The target is a 4-oxalocrotonate tautomerase-like domain-containing protein from Burkholderiaceae.

Target sequence: MPTLEVYLPQGHADDRKASLIQGLTQATVDAIGAPAESVRILLSELPATNIGLGGKLTPAGLPVIIAILIAGRTDAQKEALIAALSETSVAVLDVPLQATRVIIKDIPNTSFGLGGQTARALGR

Starting antibody Fv, numbered sequentially along each chain: VH: QVQLVQSGAEVKKPGASVKVSCKASGYTFTIPIINWVRQAPRQGLEWMGMIELQVGVTRYAQKFKDRVTMTRDTSTSTVYMELSSLRSEDTAVYYCARLPRPDPEHGWTSYWGQGTLVTVSS VL: DIVMTQTPLSLSVTPGQPASISCRSSESLDHPDYPPGVYWYLHKPGQPPQLLIYLVSNRASGVPDRFSGSGSGTDFTLKISRVEAEDVGVYYCMQKVGTRVTFGGGTKVEIK

The predicted pose of the binder on its target:
């Protein structure tokens, strides 16, 4: 049940953001085999005054994607996920590959809650 | 292994359109961007544009923006490049390519189709 | 669009001699966190282009160590320390920023 926190600059049209959500969902399905309906994506748009890189304001500090996974995926799956999310971001947002940053956080199935129950209690 | 296989050579008259296909195999949706590059006789390589296979986002070089359309069929892992209003200077070999990117299994690689000769003559 | 200006247009080289090919971009390709997106290809007659160098200076798999790349900002160079007969063809620099791609005009390398 991947949860993606996606930070991008303000200014993208609504249909571009919809394409990004669709593309990042499919990239996750393809890379790690998660069911599409289990992938949650939160987009956070930042104004230019809130994006820093190297001590300077710049849109080159985004996009950043934090992918929160229940632990258990292989290194190969994580490498595929990083590659797929980065390429999707480049294609949809028309950003340089070097501007993309993907961070994977593995969490124990006791630290993920759905409907008031842990993922472990739900058999996951 | 990754393969890009293109449709066969075509001969067209000025003013016609051509549609070249490129079928990807050896991987599916982990490498979503296909580029189109052409080379006219005695000229260099010229980027025409790209298509992203899953969502269908396209980007076209300014020179071709008004005459090129790129599409895909995700069920067959095939992309298409259509160039309209053909002129004699459009005579070229057209390539589909995956340009260099990191590949977890294969390192930095690029893959090119075999090329499709399009001849435009009256 | 970023323009890549490649020089010389051709080289005629005695086997075993070095060769140097220059590529200049119309704007800086530097990035704080990542090497410039500059690539070198060799295009031999009857074959698709072959990747030689990625991200300025990294040799692609199977590429001999006589090939080296360098540069930053707007100026990039491919060097062949000792040209061999199999190195004949047209060399291209390529930049890739985001989804947009530009090739240099090419450098034909021939054996004297």
């Amino acid at each position: 049940m991947p949860t993606l926190e996606v930070y991008l600059p303000q200014g993208h049209a609504d249909d571009r953001k919809a394409s990004l959500i669709q593309g990042l969902t499919q990239a996750t399905v393809d890379a790690i085999g998660a069911p599409a309906e289990s992938v949650r994506i939160l987009l956070s748009e930042l104004p230019a005054t809130n994006i820093g890189l190297g001590g300077k304001l710049t849109p080159a500090g985004l996009p950043v994607i934090i992918a929160i996974l229940i632990a258990g995926r292989t290194d190969a799956q994580k490498e595929a996920l990083i590659a797929a999310l980065s390429e999707t971001s480049v294609a949809v947002l028309d950003v340089p590959l070097q501007a993309t940053r993907v961070i994977i956080k593995d969490i124990p199935n006791t630290s993920f809650g759905l409907g008031g129950q842990t993922a472990r209690a739900l058999g996951r | 292994q990754v393969q890009l296989v293109q449709s066969g050579a075509e001969v067209k008259k000025p003013g016609a359109s051509v549609k070249v296909s490129c079928k990807a195999s050896g991987y599916t949706f982990t490498i979503p961007i296909i580029n189109w590059v052409r080379q006219a006789p005695r000229q260099g390589l010229e980027w025409m544009g790209m298509i992203e296979l899953q969502v269908g986002v396209t980007r076209y070089a300014q020179k071709f923006k008004d005459r090129v359309t790129m599409t895909r069929d995700t069920s067959t892992s095939t992309v298409y490049m259509e160039l309209s209003s053909l002129r004699s200077e459009d005579t070229a070999v057209y390539y589909c390519a995956r340009l260099p990117r990191p590949d977890p299994e294969h390192g930095w690689t690029s893959y090119w189709g075999q090329g499709t000769l399009v001849t435009v003559s009256s | 669009d970023i323009v890549m200006t490649q020089t010389p247009l051709s080289l005629s080289v005695t086997p075993g001699q070095p060769a140097s090919i220059s590529c200049r971009s119309s704007e800086s390709l530097d990035h704080p966190d990542y090497p410039p997106g500059v690539y070198w290809y060799l295009h031999k007659p009857g074959q698709p282009p072959q990747l030689l160098i990625y991200l300025v200076s990294n040799r692609a798999s199977g590429v001999p160590d006589r090939f080296s790349g360098s540069g930053s900002g707007t100026d990039f160079t491919l060097k062949i320390s000792r040209v061999e007969a199999e190195d004949v063809g047209v060399y291209y620099c390529m930049q890739k920023v985001g989804t947009r791609v530009t090739f240099g005009g090419g450098t034909k390398v021939e054996i004297k």

Every structure here, and every gain, loss or neutral effect, is a computational estimate rather than a measurement.

With serine in place of heavy-chain Phe29, asparagine in place of heavy-chain Gln54 and aspartate in place of light-chain Val97, the binder is expected to bind more tightly than the starting design. Ser29 gives up the contact with target Asp30, Asn54 only grazes target Gln26, and Asp97 still lies against target Pro96. These thinner contacts do not explain the gain, but the variant becomes the current lead.

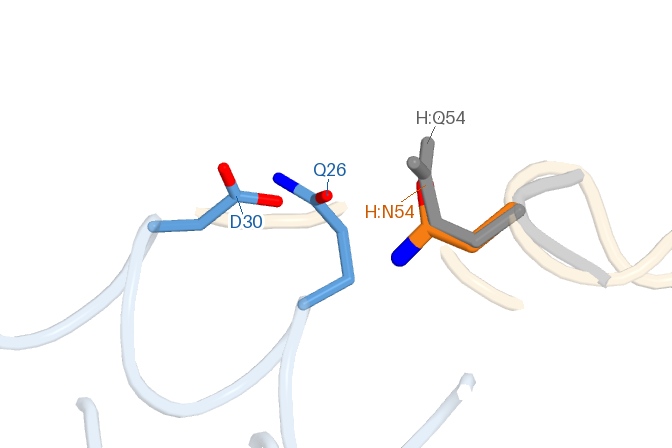
Asparagine in place of heavy-chain Gln54 near target Gln26 and Asp30, with the old side chain gray, the new one orange and target residues blue. In every panel, a dashed line is a polar contact in that particular model; a bond that most other predictions lack is treated as absent in the text.

Compared with the current lead, the binder carrying arginine in place of heavy-chain Pro32 shows a predicted gain in affinity. Proline touches only target Glu87, whereas arginine also reaches Ala27 and Ala84 and forms a salt bridge with Asp30. A long, positive side chain probably suits this acidic surface spanning two helices. The replacement is kept.

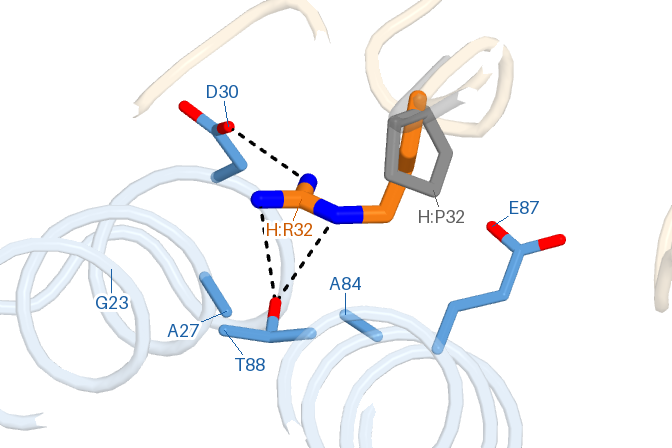
Arginine in place of heavy-chain Pro32, with target Ala27, Asp30, Ala84 and Glu87.

Carrying glutamate, arginine and glutamine in place of heavy-chain Val55, Pro102 and Pro104, plus valine in place of light-chain Thr99, the modelled complex appears far less stable than the current lead. The original heavy-chain residues rest against target Ser19, Leu97, Glu79 and Ala80, while Thr99 hydrogen-bonds to target Asp94, which a valine side chain cannot do. The variant cannot be placed reliably, so its contacts are unknown, and it is dropped.

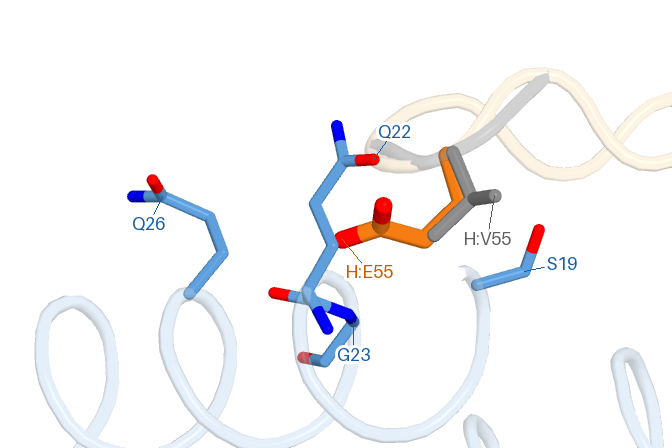
Glutamate in place of heavy-chain Val55, laid onto the earlier design's pose beside target Ser19, Gln22, Gly23 and Gln26.

With leucine and phenylalanine in place of heavy-chain Val57 and Pro102, and tyrosine in place of light-chain Pro36, the binder is expected to bind much less tightly. In the lead, these positions meet target Val92, Leu97 and, faintly, Gln98. The larger side chains may not fit, though there is no trustworthy model of the complex to confirm this. The lead stands.

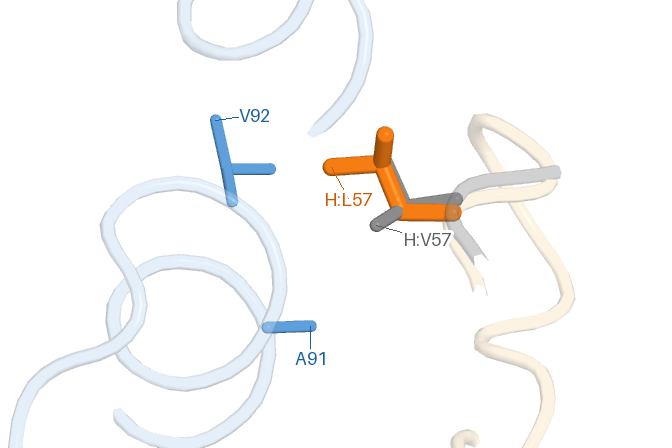
Leucine in place of heavy-chain Val57, with target Ala91 and Val92.

Against the current lead, leucine in place of light-chain Arg100 brings a predicted gain in affinity. The arginine's salt bridge to target Asp94 gives way to a glancing contact. However, light-chain Thr99 recovers a backbone hydrogen bond to Asp94, and light-chain Asp33 and Tyr34 pick up target Leu53 and Ala99. Better seating of the light-chain loops may outweigh the lost charge pair. Leu100 is carried forward.

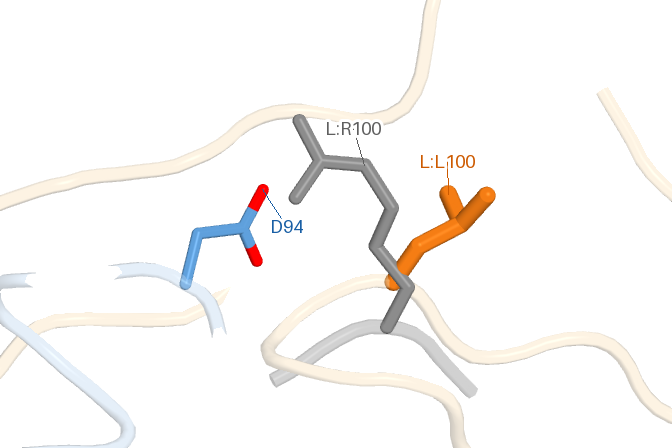
Leucine in place of light-chain Arg100, with target Asp94.

Carrying phenylalanine and leucine in place of heavy-chain Arg101 and Pro104, and glutamate in place of light-chain Pro35, the computed complex appears more stable than the current lead. Phe101 lies across target Ala83, Glu87 and Leu97, a partly nonpolar patch that plausibly suits a ring. Heavy-chain Arg98 takes over the salt bridge to Glu87, which also gains a backbone hydrogen bond with heavy-chain Ile33. Leu104 and Glu35 preserve the contacts with target Glu79 and Gln98. All three replacements are kept, their individual contributions unresolved.

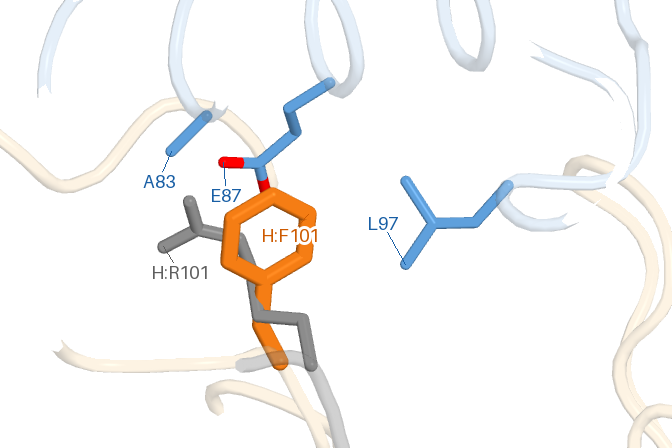
Phenylalanine in place of heavy-chain Arg101, with target Ala83, Glu87 and Leu97.

With lysine and histidine in place of heavy-chain Arg32 and Phe101, and methionine in place of light-chain Gly98, binding is expected to be far weaker. Lys32 keeps the salt bridge to target Asp30 but loses Ala27 and Ala84, and His101 holds none of the phenylalanine's contacts. Met98 presses against target Asp94, Val95 and Pro96, which glycine only skims. Lost nonpolar packing is a plausible cause, and the lead is unchanged.

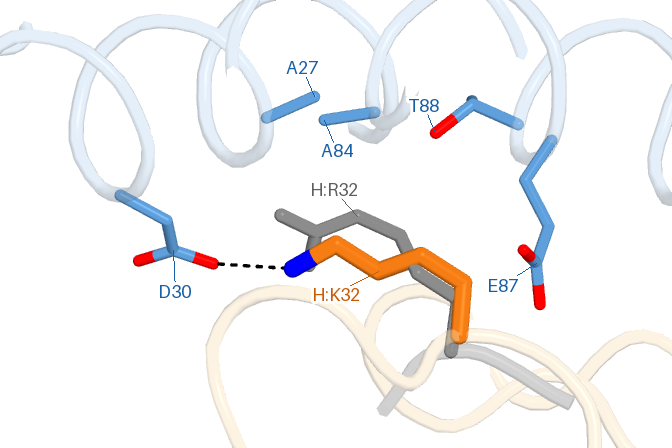
Lysine in place of heavy-chain Arg32, with target Ala27, Asp30, Ala84 and Glu87.

Relative to the current lead, the binder with phenylalanine, valine and tyrosine in place of light-chain Tyr34, Gly37 and Gly98 shows a large predicted loss of affinity. Phe34 and Val37 meet target Gln98 much as their predecessors do. Tyr98 adds bulk against target Asp94 through Pro96, while light-chain Thr99 loses target Ala91 and heavy-chain Ile33 loses its bond to target Glu87. The bulk may shift the binder, and the step is discarded.

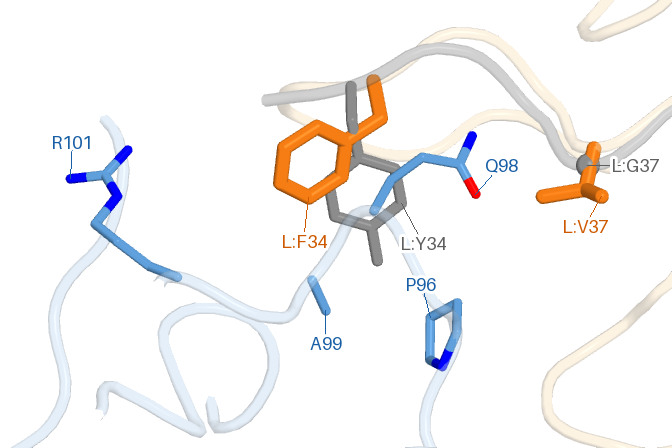
Phenylalanine and valine in place of light-chain Tyr34 and Gly37, with target Pro96, Gln98, Ala99 and Arg101.

Carrying serine and tryptophan in place of heavy-chain Asn54 and Val55, and valine and histidine in place of light-chain Asp33 and Thr99, the modelled complex appears much less stable. Ser54 and Val33 retain the old contacts, and Trp55 adds target Gln22. His99 still hydrogen-bonds to target Asp94 but leaves Val90 and Ala91, and the heavy-chain Ile33 bond disappears again. Threonine's compact shape may matter alongside its polarity. Nothing is kept.

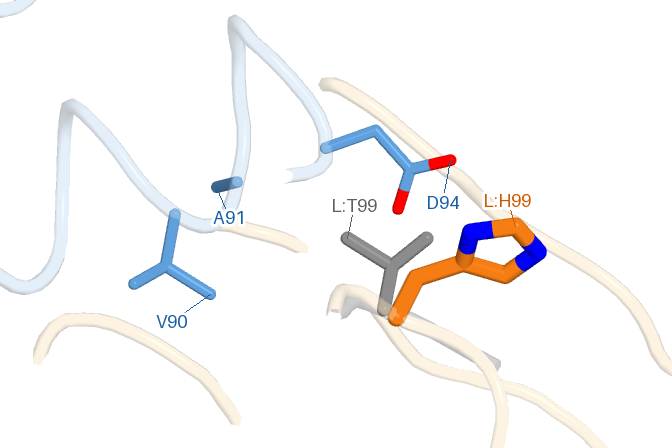
Histidine in place of light-chain Thr99, with target Val90, Ala91 and Asp94.

With histidine in place of heavy-chain Arg59, and methionine, isoleucine and histidine in place of light-chain His31, Tyr34 and Gly98, the binder is expected to bind less tightly. His59 removes a positive charge near target Arg16, Met31 gains target Ala60 and Pro96, and Ile34 keeps the tyrosine's partners. Yet His98 puts bulk against target Asp94 through Pro96, heavy-chain Ile33 loses its hydrogen bond, and light-chain Asp33 leaves target Leu53. Those changes may outweigh the added contacts, and the lead holds.

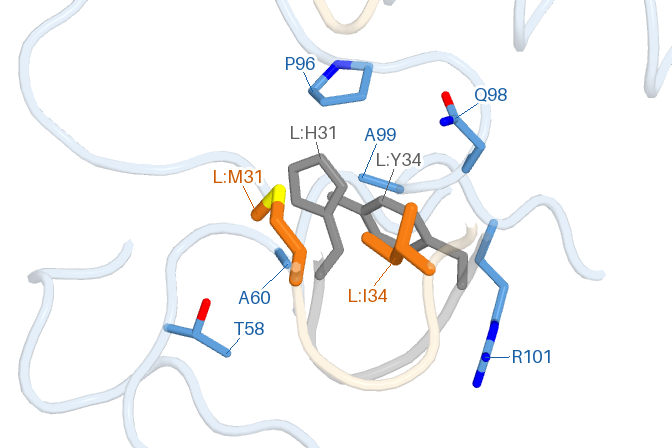
Isoleucine and methionine in place of light-chain Tyr34 and His31, with target Ala60, Pro96, Gln98 and Ala99.

Compared with the current lead, isoleucine and proline in place of heavy-chain Val55 and Phe101, with leucine in place of light-chain Asp97, give a large computed loss of affinity. Ile55 extends to target Gln22 and Gly23, and the new leucine stays marginal to the interface. Pro101 retains only target Leu97, giving up Ala83 and Glu87, and heavy-chain Ile33 loses its bond to Glu87. A poorer hold on that helix is a likely reason. The step is dropped.

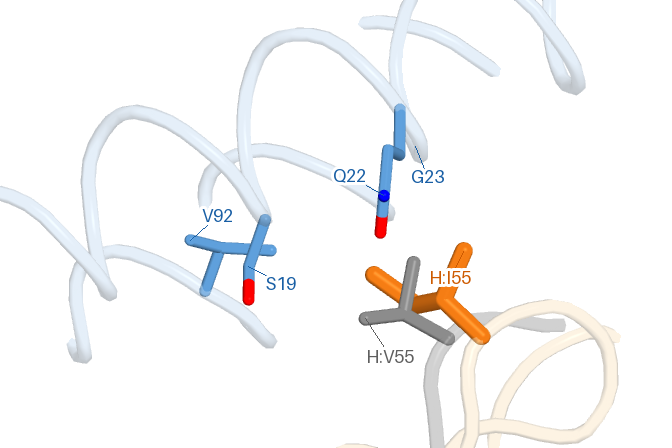
Isoleucine in place of heavy-chain Val55, with target Ser19, Gln22, Gly23 and Val92.

Carrying lysine in place of heavy-chain Glu105, the modelled complex appears about as stable as the current lead. Neither side chain makes lasting contact with the target, which probably explains why reversing the charge matters so little. Glu105 stays.

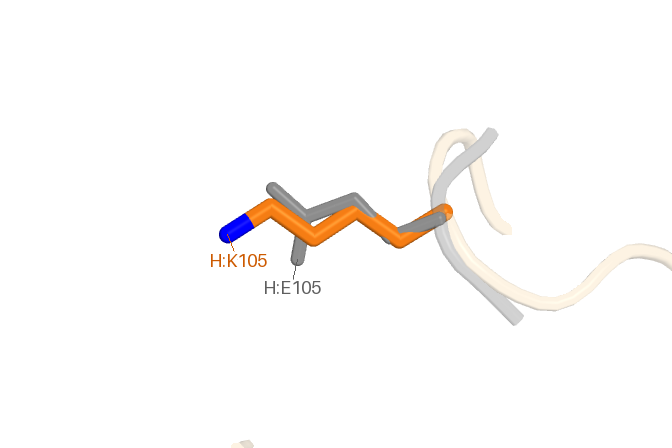
Lysine in place of heavy-chain Glu105, with no target residue close enough to draw.

With glutamine in place of light-chain Lys96, the binder is expected to bind about as tightly as before. A faint contact with target Val90 disappears, as does the packing of light-chain Thr99 against target Asp94, apparently at little cost. The lead keeps Lys96.

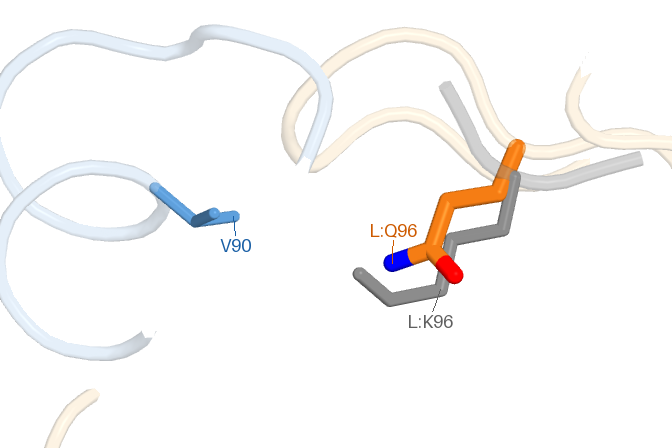
Glutamine in place of light-chain Lys96, with target Val90.

Against the current lead, the binder carrying valine, lysine, alanine and glycine in place of heavy-chain Tyr27, Ser29, Pro100 and Thr109 shows a predicted gain in affinity. Only Lys29 steadily touches the target, settling against Asp30, where its charge should be welcome although no salt bridge appears. Heavy-chain Ile33 gains target Val90, while heavy-chain Phe101 loses target Ala83. The other replacements may act through loop shape, so credit cannot be assigned. All four join the lead.

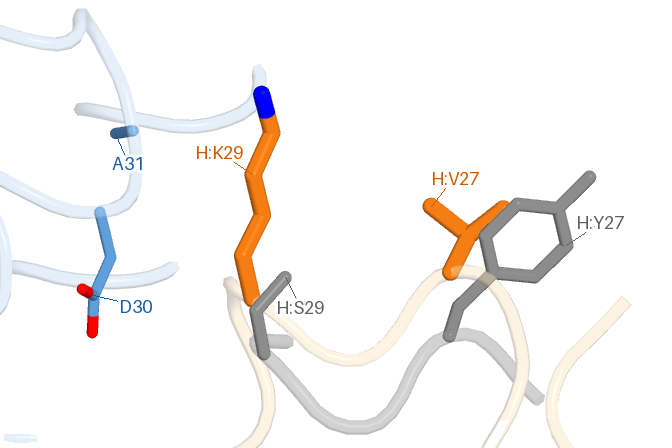
Lysine and valine in place of heavy-chain Ser29 and Tyr27, with target Asp30 and Ala31.

Carrying serine in place of heavy-chain Val55, and serine and asparagine in place of light-chain Tyr34 and Glu35, the computed complex appears less stable. Ser55 loses target Ser19, and Ser34 reaches only target Gln98, where tyrosine also covers Pro96 and Ala99. Asn35 preserves the backbone hydrogen bond to Gln98. The serines seem too small to cover these surfaces, and the step is set aside.

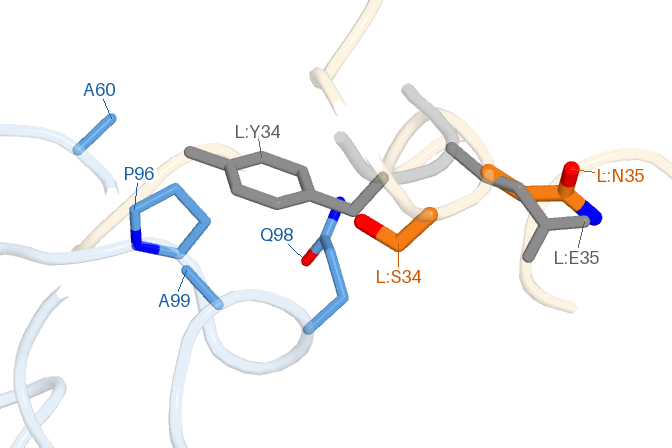
Serine and asparagine in place of light-chain Tyr34 and Glu35, with target Pro96, Gln98 and Ala99.

With phenylalanine in place of heavy-chain Pro102, the binder is expected to bind less tightly. Proline sits against target Leu97, whereas phenylalanine leaves it and merely brushes Glu79. Proline probably supplies both a close fit and a useful loop shape, consistent with the earlier losses in steps that put arginine or phenylalanine here. Pro102 remains.

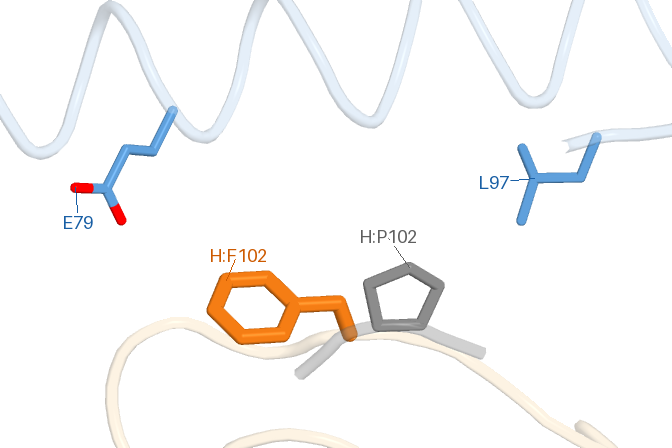
Phenylalanine in place of heavy-chain Pro102, with target Glu79 and Leu97.

Relative to the current lead, aspartate and phenylalanine in place of heavy-chain Lys29 and Arg32, with leucine and proline in place of light-chain Asp33 and Thr99, bring a large predicted loss of affinity. Target Asp30 loses its salt bridge and now faces a like charge in Asp29, while Pro99 makes neither of the threonine's hydrogen bonds to target Asp94. Leu33 adds target Ala60, seemingly too little to offset these polar losses. The lead is retained.

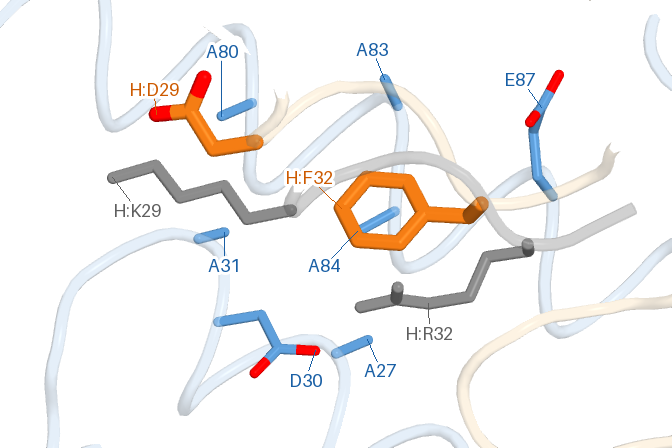
Phenylalanine and aspartate in place of heavy-chain Arg32 and Lys29, with target Ala27, Asp30, Ala84 and Glu87.

The best design overall is the current lead, predicted to bind far more tightly than the start. It carries heavy-chain Val27, Lys29, Arg32, Asn54, Ala100, Phe101, Leu104 and Gly109, and light-chain Glu35, Asp97 and Leu100.

Final sequence: VH: QVQLVQSGAEVKKPGASVKVSCKASGVTKTIRIINWVRQAPRQGLEWMGMIELNVGVTRYAQKFKDRVTMTRDTSTSTVYMELSSLRSEDTAVYYCARLAFPDLEHGWGSYWGQGTLVTVSS VL: DIVMTQTPLSLSVTPGQPASISCRSSESLDHPDYEPGVYWYLHKPGQPPQLLIYLVSNRASGVPDRFSGSGSGTDFTLKISRVEAEDVGVYYCMQKDGTLVTFGGGTKVEIK

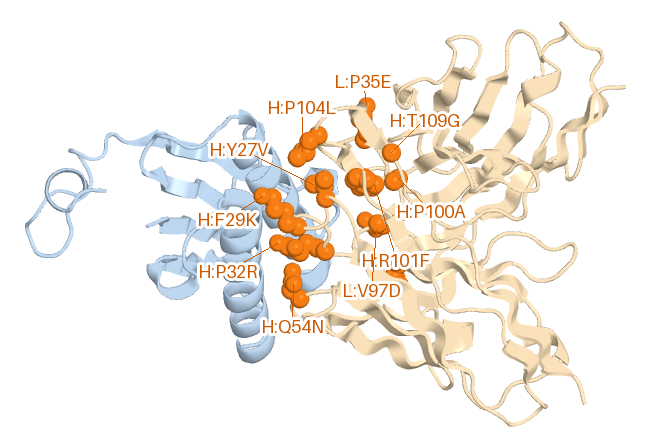
The whole final complex, with the target pale blue, the binder pale orange and side chains that differ from the start as orange spheres.

On the heavy chain, the predictions favor positive charge facing target Asp30, most clearly Arg32 and possibly Lys29. They favor holding target Glu87 through heavy-chain Arg98 and the Ile33 backbone hydrogen bond, whose loss always accompanies weaker predicted binding. Around target Leu97 they prefer nonpolar residues, with compact proline at heavy-chain 102 and, on evidence from combined replacements, phenylalanine at 101.

On the light chain, they favor the small, polar Thr99 bonded to target Asp94, leucine over arginine at 100, and Tyr34 covering target Pro96, Gln98 and Ala99. They argue against enlarging light-chain Gly98 or exchanging heavy-chain Val55, although these positions, like Thr99 and Tyr34, change only alongside others. Bulk that adds local contacts while loosening the hold on target Asp30, Glu87, Asp94 or Leu97 is best avoided.